The target was a bacterial PemK/MazF family toxin from a type II toxin-antitoxin system.

Target sequence: MFGEIFLCEFPFTSGRTSKIRPALTLFDLRRDAIICRVTSVLHNGPLDVRLDDWASAGLLKASVARVDRIITAEKKIFLRRLGVLSASDKEAIRNTWNTNMKL

Starting binder sequence: SAAELEKLLAQWLLDQYFEEMDEESKDATPEELVEFFRKAVKEVVGNTSFSEESKEYIREELEEYLNAVLKRKAQ

Backbone model:
């Protein structure tokens, strides 16, 4: 569901160790989901959204959703549901998507 | 299990610090990176959700990563 935060295990392509990272679900596709990267590195690009209510969403520290860092992933990589974005953080994501992700 | 969950959370925390340290290393002096490490370790030590074994593991991994980053910058 849009706005859910999952802790994911990303299979490693360049090394020997998987990465454990949170991801934001943008679109639920049943067996798959379109997700974007969530990081504690506080990037400030045009498609980076600061998550004001990161703690209530289950994150460990101040975080940014990188809306342009998108993948389609099988849900089998979802290890734990951490929570869901607040209504205001969801609106910020929606606005950033709708403003910038036009062809 | 509880032990498996703690390991997962420890790996998540490490991956966050590694990513942050990589980003810091772009512009930081070696002294600033050592300070980043010191602050990260202080956060880890103060976390009551982790066993002392996990805290020591995290600290050791962070220190090893710091040393690798510092070596790259010196090249």
């Amino acid at each position: 569901m849009f706005g859910e935060i999952f802790l994911c295990e990303f299979p490693f392509t360049s090394g020997r160790t998987s990465k454990i990272r949170p991801a934001l679900t943008l679109f639920d596709l049943r067996r798959d989901a379109i997700i974007c990267r969530v990081t504690s590195v506080l990037h400030n690009g045009p498609l980076d959204v600061r998550l004001d209510d990161w703690a209530s969403a289950g994150l460990l520290k101040a975080s940014v959703a990188r809306v342009d860092r998108i993948i389609t992933a099988e849900k089998k990589i979802f290890l734990r549901r951490l929570g869901v974005l607040s209504a205001s953080d969801k609106e910020a994501i929606r606005n950033t998507w709708n403003t910038n992700m036009k062809l | 299990s509880a032990a498996e969950l703690e390991k997962l959370l420890a790996q998540w925390l490490l991956d966050q610090y590694f990513e942050e340290m990589d980003e810091e290393s772009k512009d930081a002096t070696p002294e600033e990176l050592v300070e980043f490490f010191r602050k990260a370790v202080k956060e880890v030590v103060g976390n009551t959700s982790f066993s002392e074994e996990s805290k020591e593991y995290i600290r050791e991994e962070l220190e090893e990563y710091l040393n690798a980053v510092l070596k790259r910058k010196a090249q």

All structures and effects on binding were predicted computationally rather than measured.

The starting binder served as the initial reference. Design 1 introduced D15L in its first helix, where the aspartate had rested against target K19 and hydrogen-bonded to the backbone of target I20. This yielded a binder predicted to grip less firmly than the reference. Leucine touched both target residues but could not form the hydrogen bond, suggesting that nonpolar contact was a poor substitute for it.

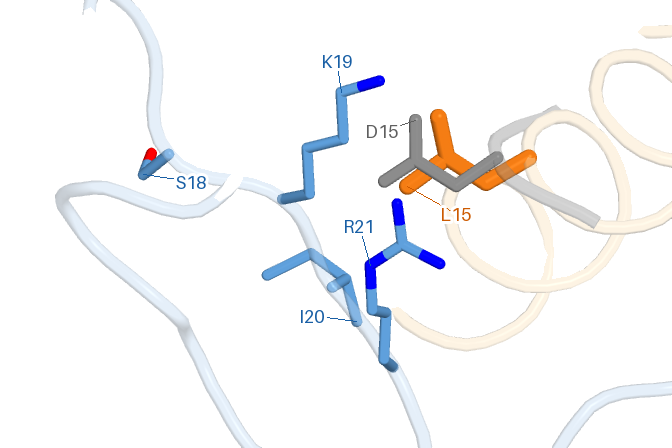
D15L beside target K19, I20 and R21, with the old side chain in gray, the new one in orange and target residues in blue. The close-ups each come from a single predicted structure, whose polar contacts are dashed; some don't hold up in repeat predictions, and the text doesn't count them.

Design 2 combined L8E, Q16Y and E43K. Binder L8 had lain against target L7, I20 and L79, while Q16 had touched target K61 and E43, in the second helix, had formed a salt bridge with it. With these mutations, predicted engagement was severely impaired. No binding mode could be assigned reliably. Placing a charge on a hydrophobic patch and facing one lysine with another were both plausible causes, but their effects could not be separated.

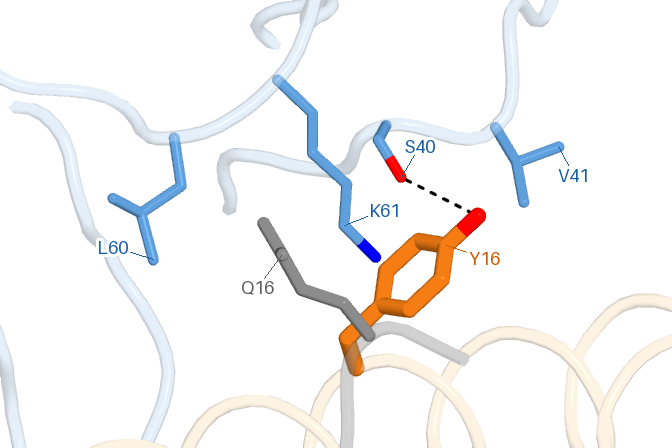
Q16Y with target S40, V41, L60 and K61.

Design 3 carried Q16E alone, replacing the glutamine that touched target K61. Its predicted effect was to boost binding, and it became the reference. The glutamate formed a salt bridge with target R21, lay against target S40 and hydrogen-bonded to that serine's side chain and backbone. An acidic group probably suited a site offering both positive charge and hydrogen-bond donors.

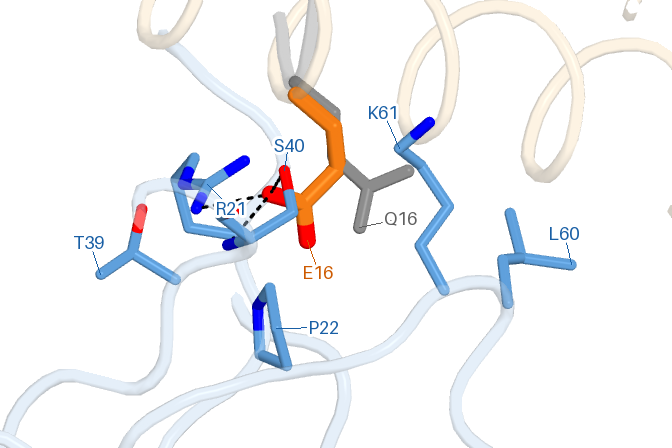
Q16E with target R21, T39, S40 and K61.

Design 4 introduced Q11E at a first-helix position resting on target I20. The prediction was much worse binding. The glutamate only grazed I20, and no salt bridge appeared. A charge beside this hydrophobic side chain may have been unfavorable, although the small change in contacts did not account for so large a loss.

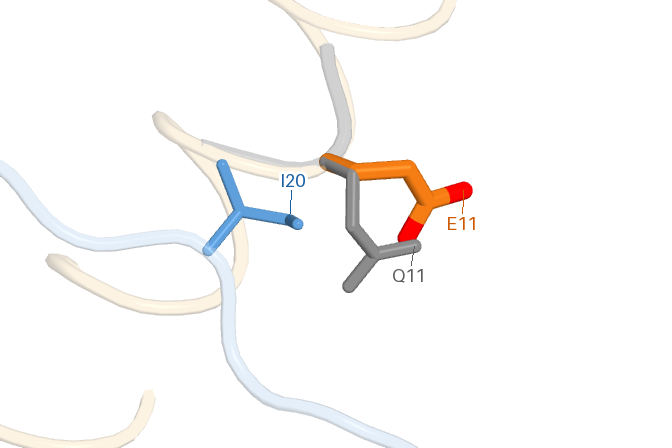
Q11E beside target I20.

Design 5 combined D15G, E19Y and E20I. Binder D15 had bonded to the target I20 backbone. E19 had formed salt bridges with target R21 and R37, hydrogen-bonded to T39 and touched V41, while E20 had engaged target S40, V41 and K61. The resulting binder was predicted to grip far less firmly, and its placement was uncertain. Removing these acids from a basic surface probably contributed, and glycine may also have weakened the helix.

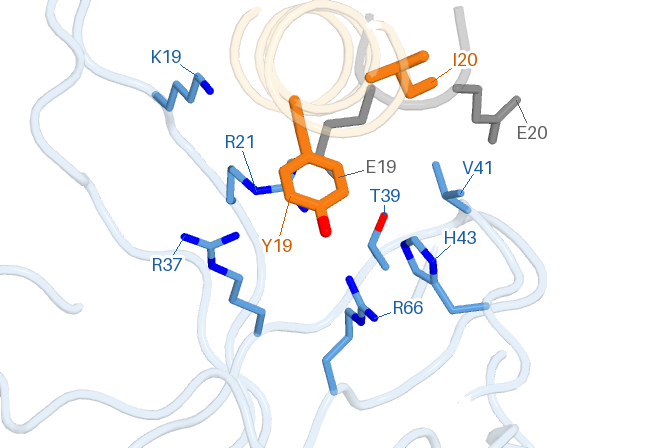
E19Y and E20I with target K19, R21, R37, T39 and V41.

Design 6 introduced D15N, exchanging the acid that contacted target K19 and the I20 backbone for its neutral amide. Predicted engagement was strongly impaired. Asparagine kept both interactions, although binder L8 lost contact with target L7. Losing negative charge near K19 may have mattered in this sequence background, but the contacts offered no clear explanation.

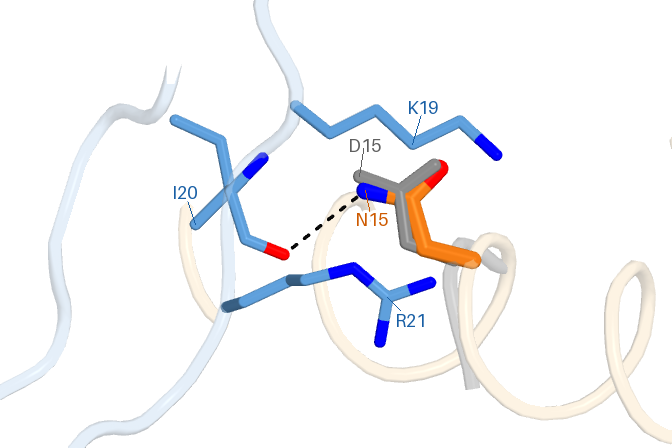
D15N with target K19, I20 and R21.

In design 7, E19D shortened the acid that reached target R21, R37, T39 and V41. The modelled effect was to reduce binding. Aspartate paired with target K19 and R21 but no longer reached R37, T39 or V41. Binder E16 also lost its salt bridge to R21, and binder L13 its contact with target L60. In this background, the shorter side chain appeared to rearrange the charge network unfavorably.

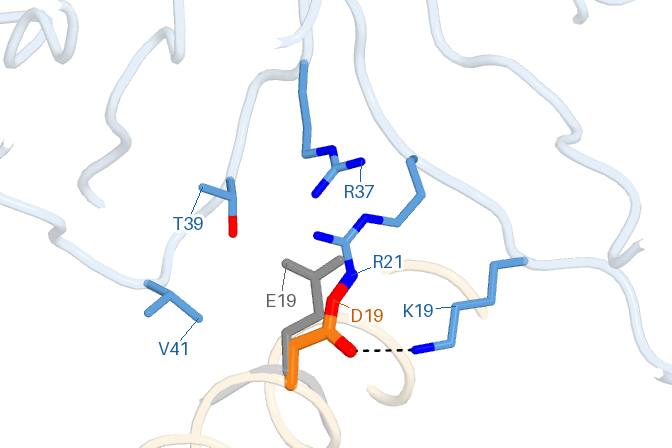
E19D with target K19, R21, R37, T39 and V41.

Design 8 carried E20N. The glutamate had hydrogen-bonded to target S40, rested against S40 and V41, and formed a salt bridge with target K61. The expected result was worse binding. Asparagine retained only the hydrogen bond, suggesting that charge and length both helped this position span the two target loops.

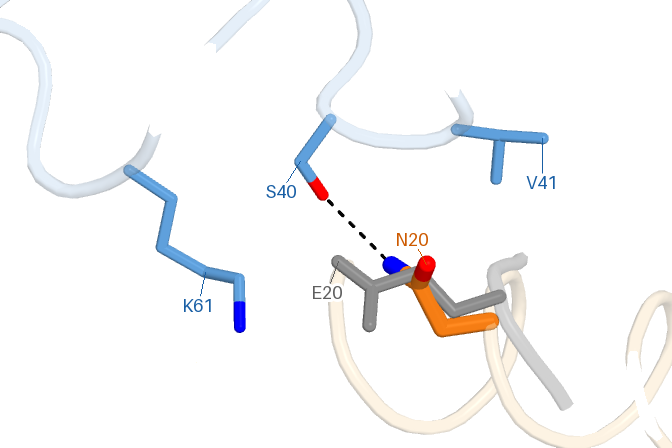
E20N with target S40, V41 and K61.

Design 9 introduced E16D, shortening the glutamate that engaged target R21 and S40. This gave a binder predicted to hold the target much less firmly. Aspartate preserved the hydrogen bonds to S40 but lost the close packing against it and the salt bridge to R21. Because the charge was unchanged, side-chain reach was the likely difference.

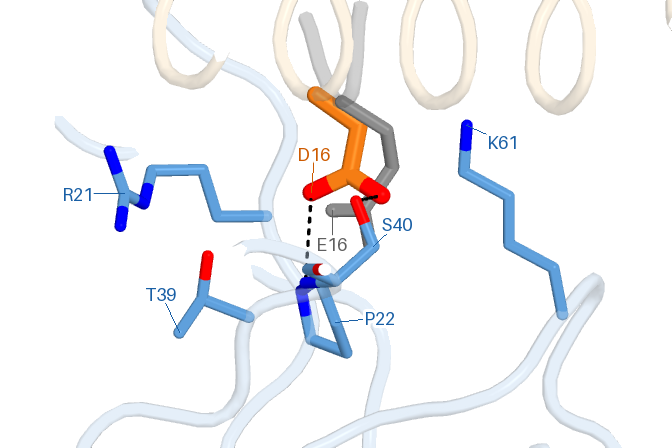
E16D with target R21, T39, S40 and K61.

Design 10 carried E20L, again replacing the glutamate between target S40, V41 and K61. Engagement was predicted to be greatly impaired. Leucine touched the same residues but made neither the hydrogen bond nor the salt bridge, and the link between binder E16 and target R21 also disappeared. Together with the milder loss from E20N, this suggested that position 20 depended on polar interactions more than on filling space.

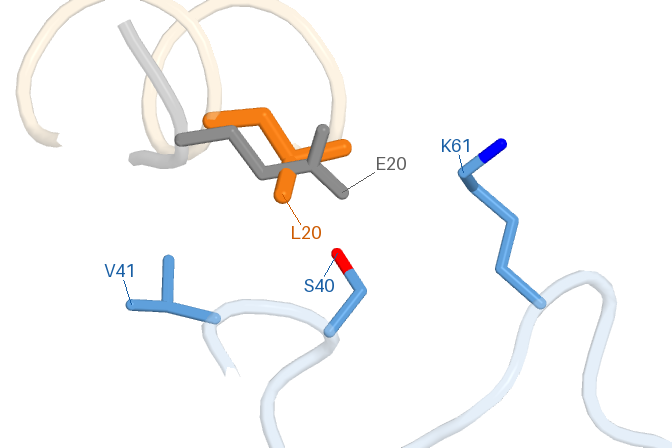
E20L with target S40, V41 and K61.

Design 11 combined L5E, W12V and D15F. Binder L5 had touched target R80, W12 had occupied a hydrophobic site formed by target L7, P22, L59, L60 and L82, and D15 had contacted target K19 and I20. Their joint effect was to reduce predicted binding sharply. The model gave no dependable arrangement of the complex. Valine may have been too small for the hydrophobic site, and phenylalanine could not make the aspartate's hydrogen bond, but no mutation could be singled out.

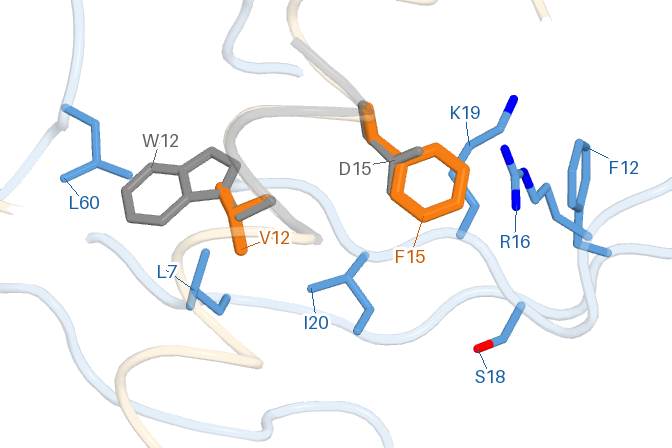
W12V and D15F with target L7, K19, I20 and L60.

Design 12 introduced E23L at a first-helix position that leaned on target V41. The prediction was far worse binding, with no well-defined binding mode. The original contact did not explain this, since leucine would ordinarily suit a valine neighbor. The glutamate may instead have contributed through longer-range attraction to the basic target surface.

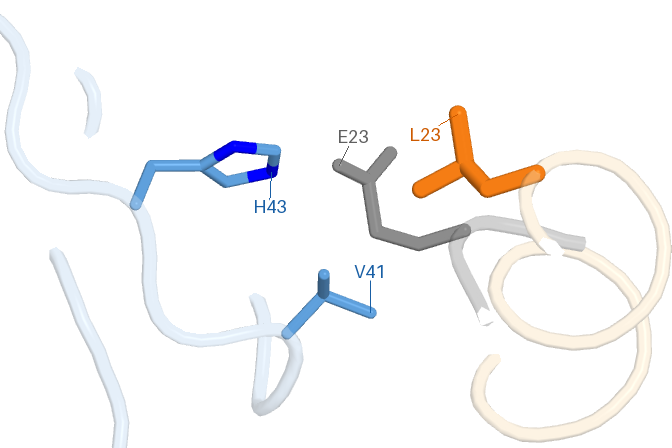
E23L with target V41 and H43.

Design 13 combined E16R, E23K and E43Q. These binder glutamates had contacted, respectively, target R21 and S40, target V41, and target K61. The resulting binder was predicted to grip far less firmly and could not be positioned reliably. The combined shift toward positive charge probably caused repulsion from the target's arginines and lysines, although individual contributions were unresolved.

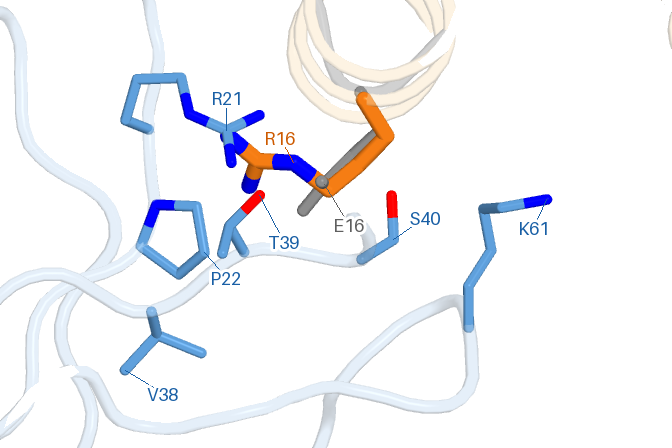
E16R, with the variant laid onto the earlier design's pose, beside target R21, T39, S40 and K61.

In design 14, L8F enlarged the side chain lying against target L7 and I20. Predicted engagement was impaired. Phenylalanine kept those contacts, but the binder shifted. Binder E4, L5 and E6 gained contacts with target R80, L82 and L60, respectively, while binder W12 lost target L7, L60 and L82. The bulkier ring appeared to displace the tryptophan from much of its site.

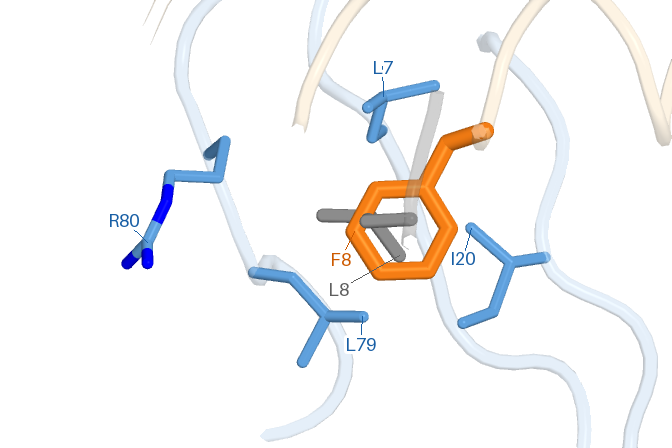
L8F with target L7, I20, L79 and R80.

Design 15 introduced W12Y, replacing the tryptophan seated among target L7, P22, L59, L60 and L82. The computed effect was to boost binding, and this design became the reference, retaining Q16E. Tyrosine kept all of these contacts and added a hydrogen bond to the target L60 backbone. Nearby, binder L8 exchanged target L7 for L79, and binder L9 replaced L13 against L60. The gain probably came from an aromatic ring that still fitted the site while satisfying a backbone polar group.

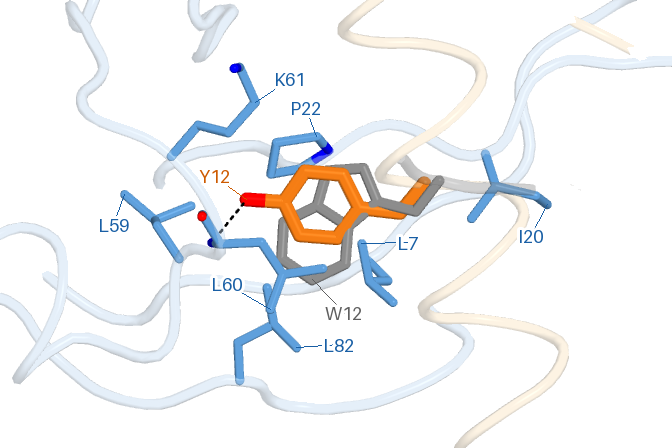
W12Y with target L7, P22, L59, L60 and L82.

Design 16 combined D15N, F18N and E19D. Binder D15 had contacted target K19 and the I20 backbone, F18 had made no persistent target contact, and E19 had engaged target R21, R37 and T39. The prediction was better binding, and the design became the reference. N15 preserved the aspartate's contacts, N18 remained free of stable contacts, and D19 paired with both arginines but lost T39. Binder L13 and Y17 gained contacts with target L60 and K61, respectively, while binder E16 lost R21. D15N and E19D had each been unfavorable alone, before W12Y was present, so their effects appeared to depend on the surrounding sequence. No single mutation could be credited.

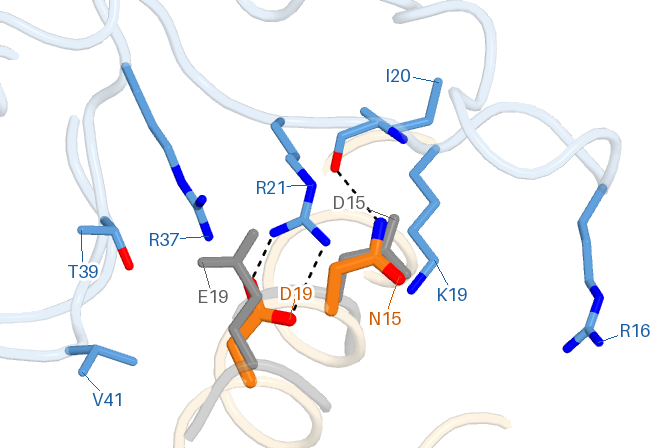
E19D and D15N with target K19, I20, R21, R37 and T39.

Design 17 carried L5A, trimming the leucine that rested on target R80. This yielded a binder predicted to grip about as firmly as the reference, which was retained. Alanine still touched R80, although binder E4 lost its salt bridge to that residue. This end of the helix apparently contributed little through either the leucine's bulk or that ion pair.

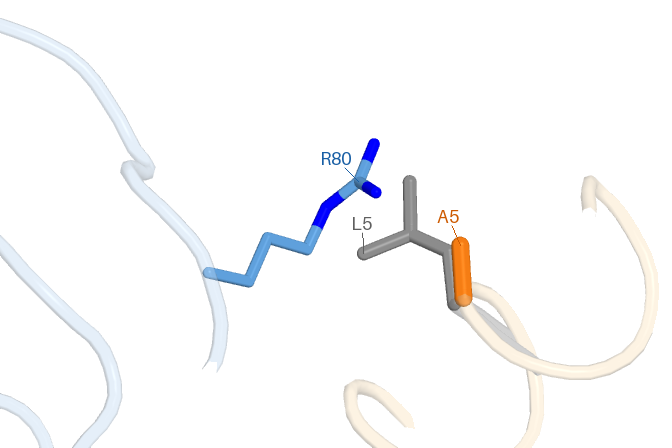
L5A beside target R80.

Design 16 was the best overall. It carried W12Y, D15N, Q16E, F18N and E19D and was predicted to bind far better than the starting binder.

Final binder sequence: SAAELEKLLAQYLLNEYNDEMDEESKDATPEELVEFFRKAVKEVVGNTSFSEESKEYIREELEEYLNAVLKRKAQ

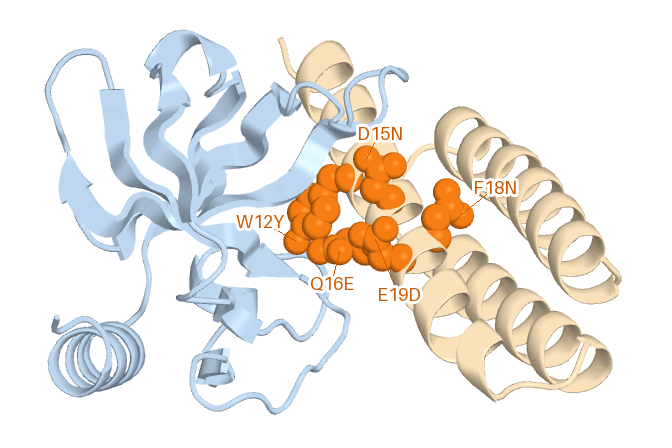
The final complex, with the target in pale blue, the binder in pale orange and side chains that differ from the start as orange spheres.

Overall, the predictions favored a binder whose first helix presented a hydrophobic segment followed by an acidic one. Binder position 12 anchored the former among target L7, P22, L59, L60 and L82, where tyrosine offered both an aromatic ring and a backbone hydrogen bond. Leucine was preferred to phenylalanine at position 8, and neutral glutamine to glutamate at position 11, both beside target I20. Position 5 tolerated a smaller residue.

In the acidic segment, the predictions favored full-length glutamates at binder position 16, against target S40, and at position 20, between S40 and K61. They also supported keeping E23 beside target V41. Binder E43 paired with K61 but was never varied alone. The best designs kept a polar side chain at position 15 bonded to the target I20 backbone and an acid at position 19 reaching both target R21 and R37, with N15 and D19 favored only as part of the final combination. The changes to avoid were hydrophobic replacements at positions 15, 20 and 23, shortening at position 16, extra bulk at position 8 and, probably, positive charge facing the target's basic surface.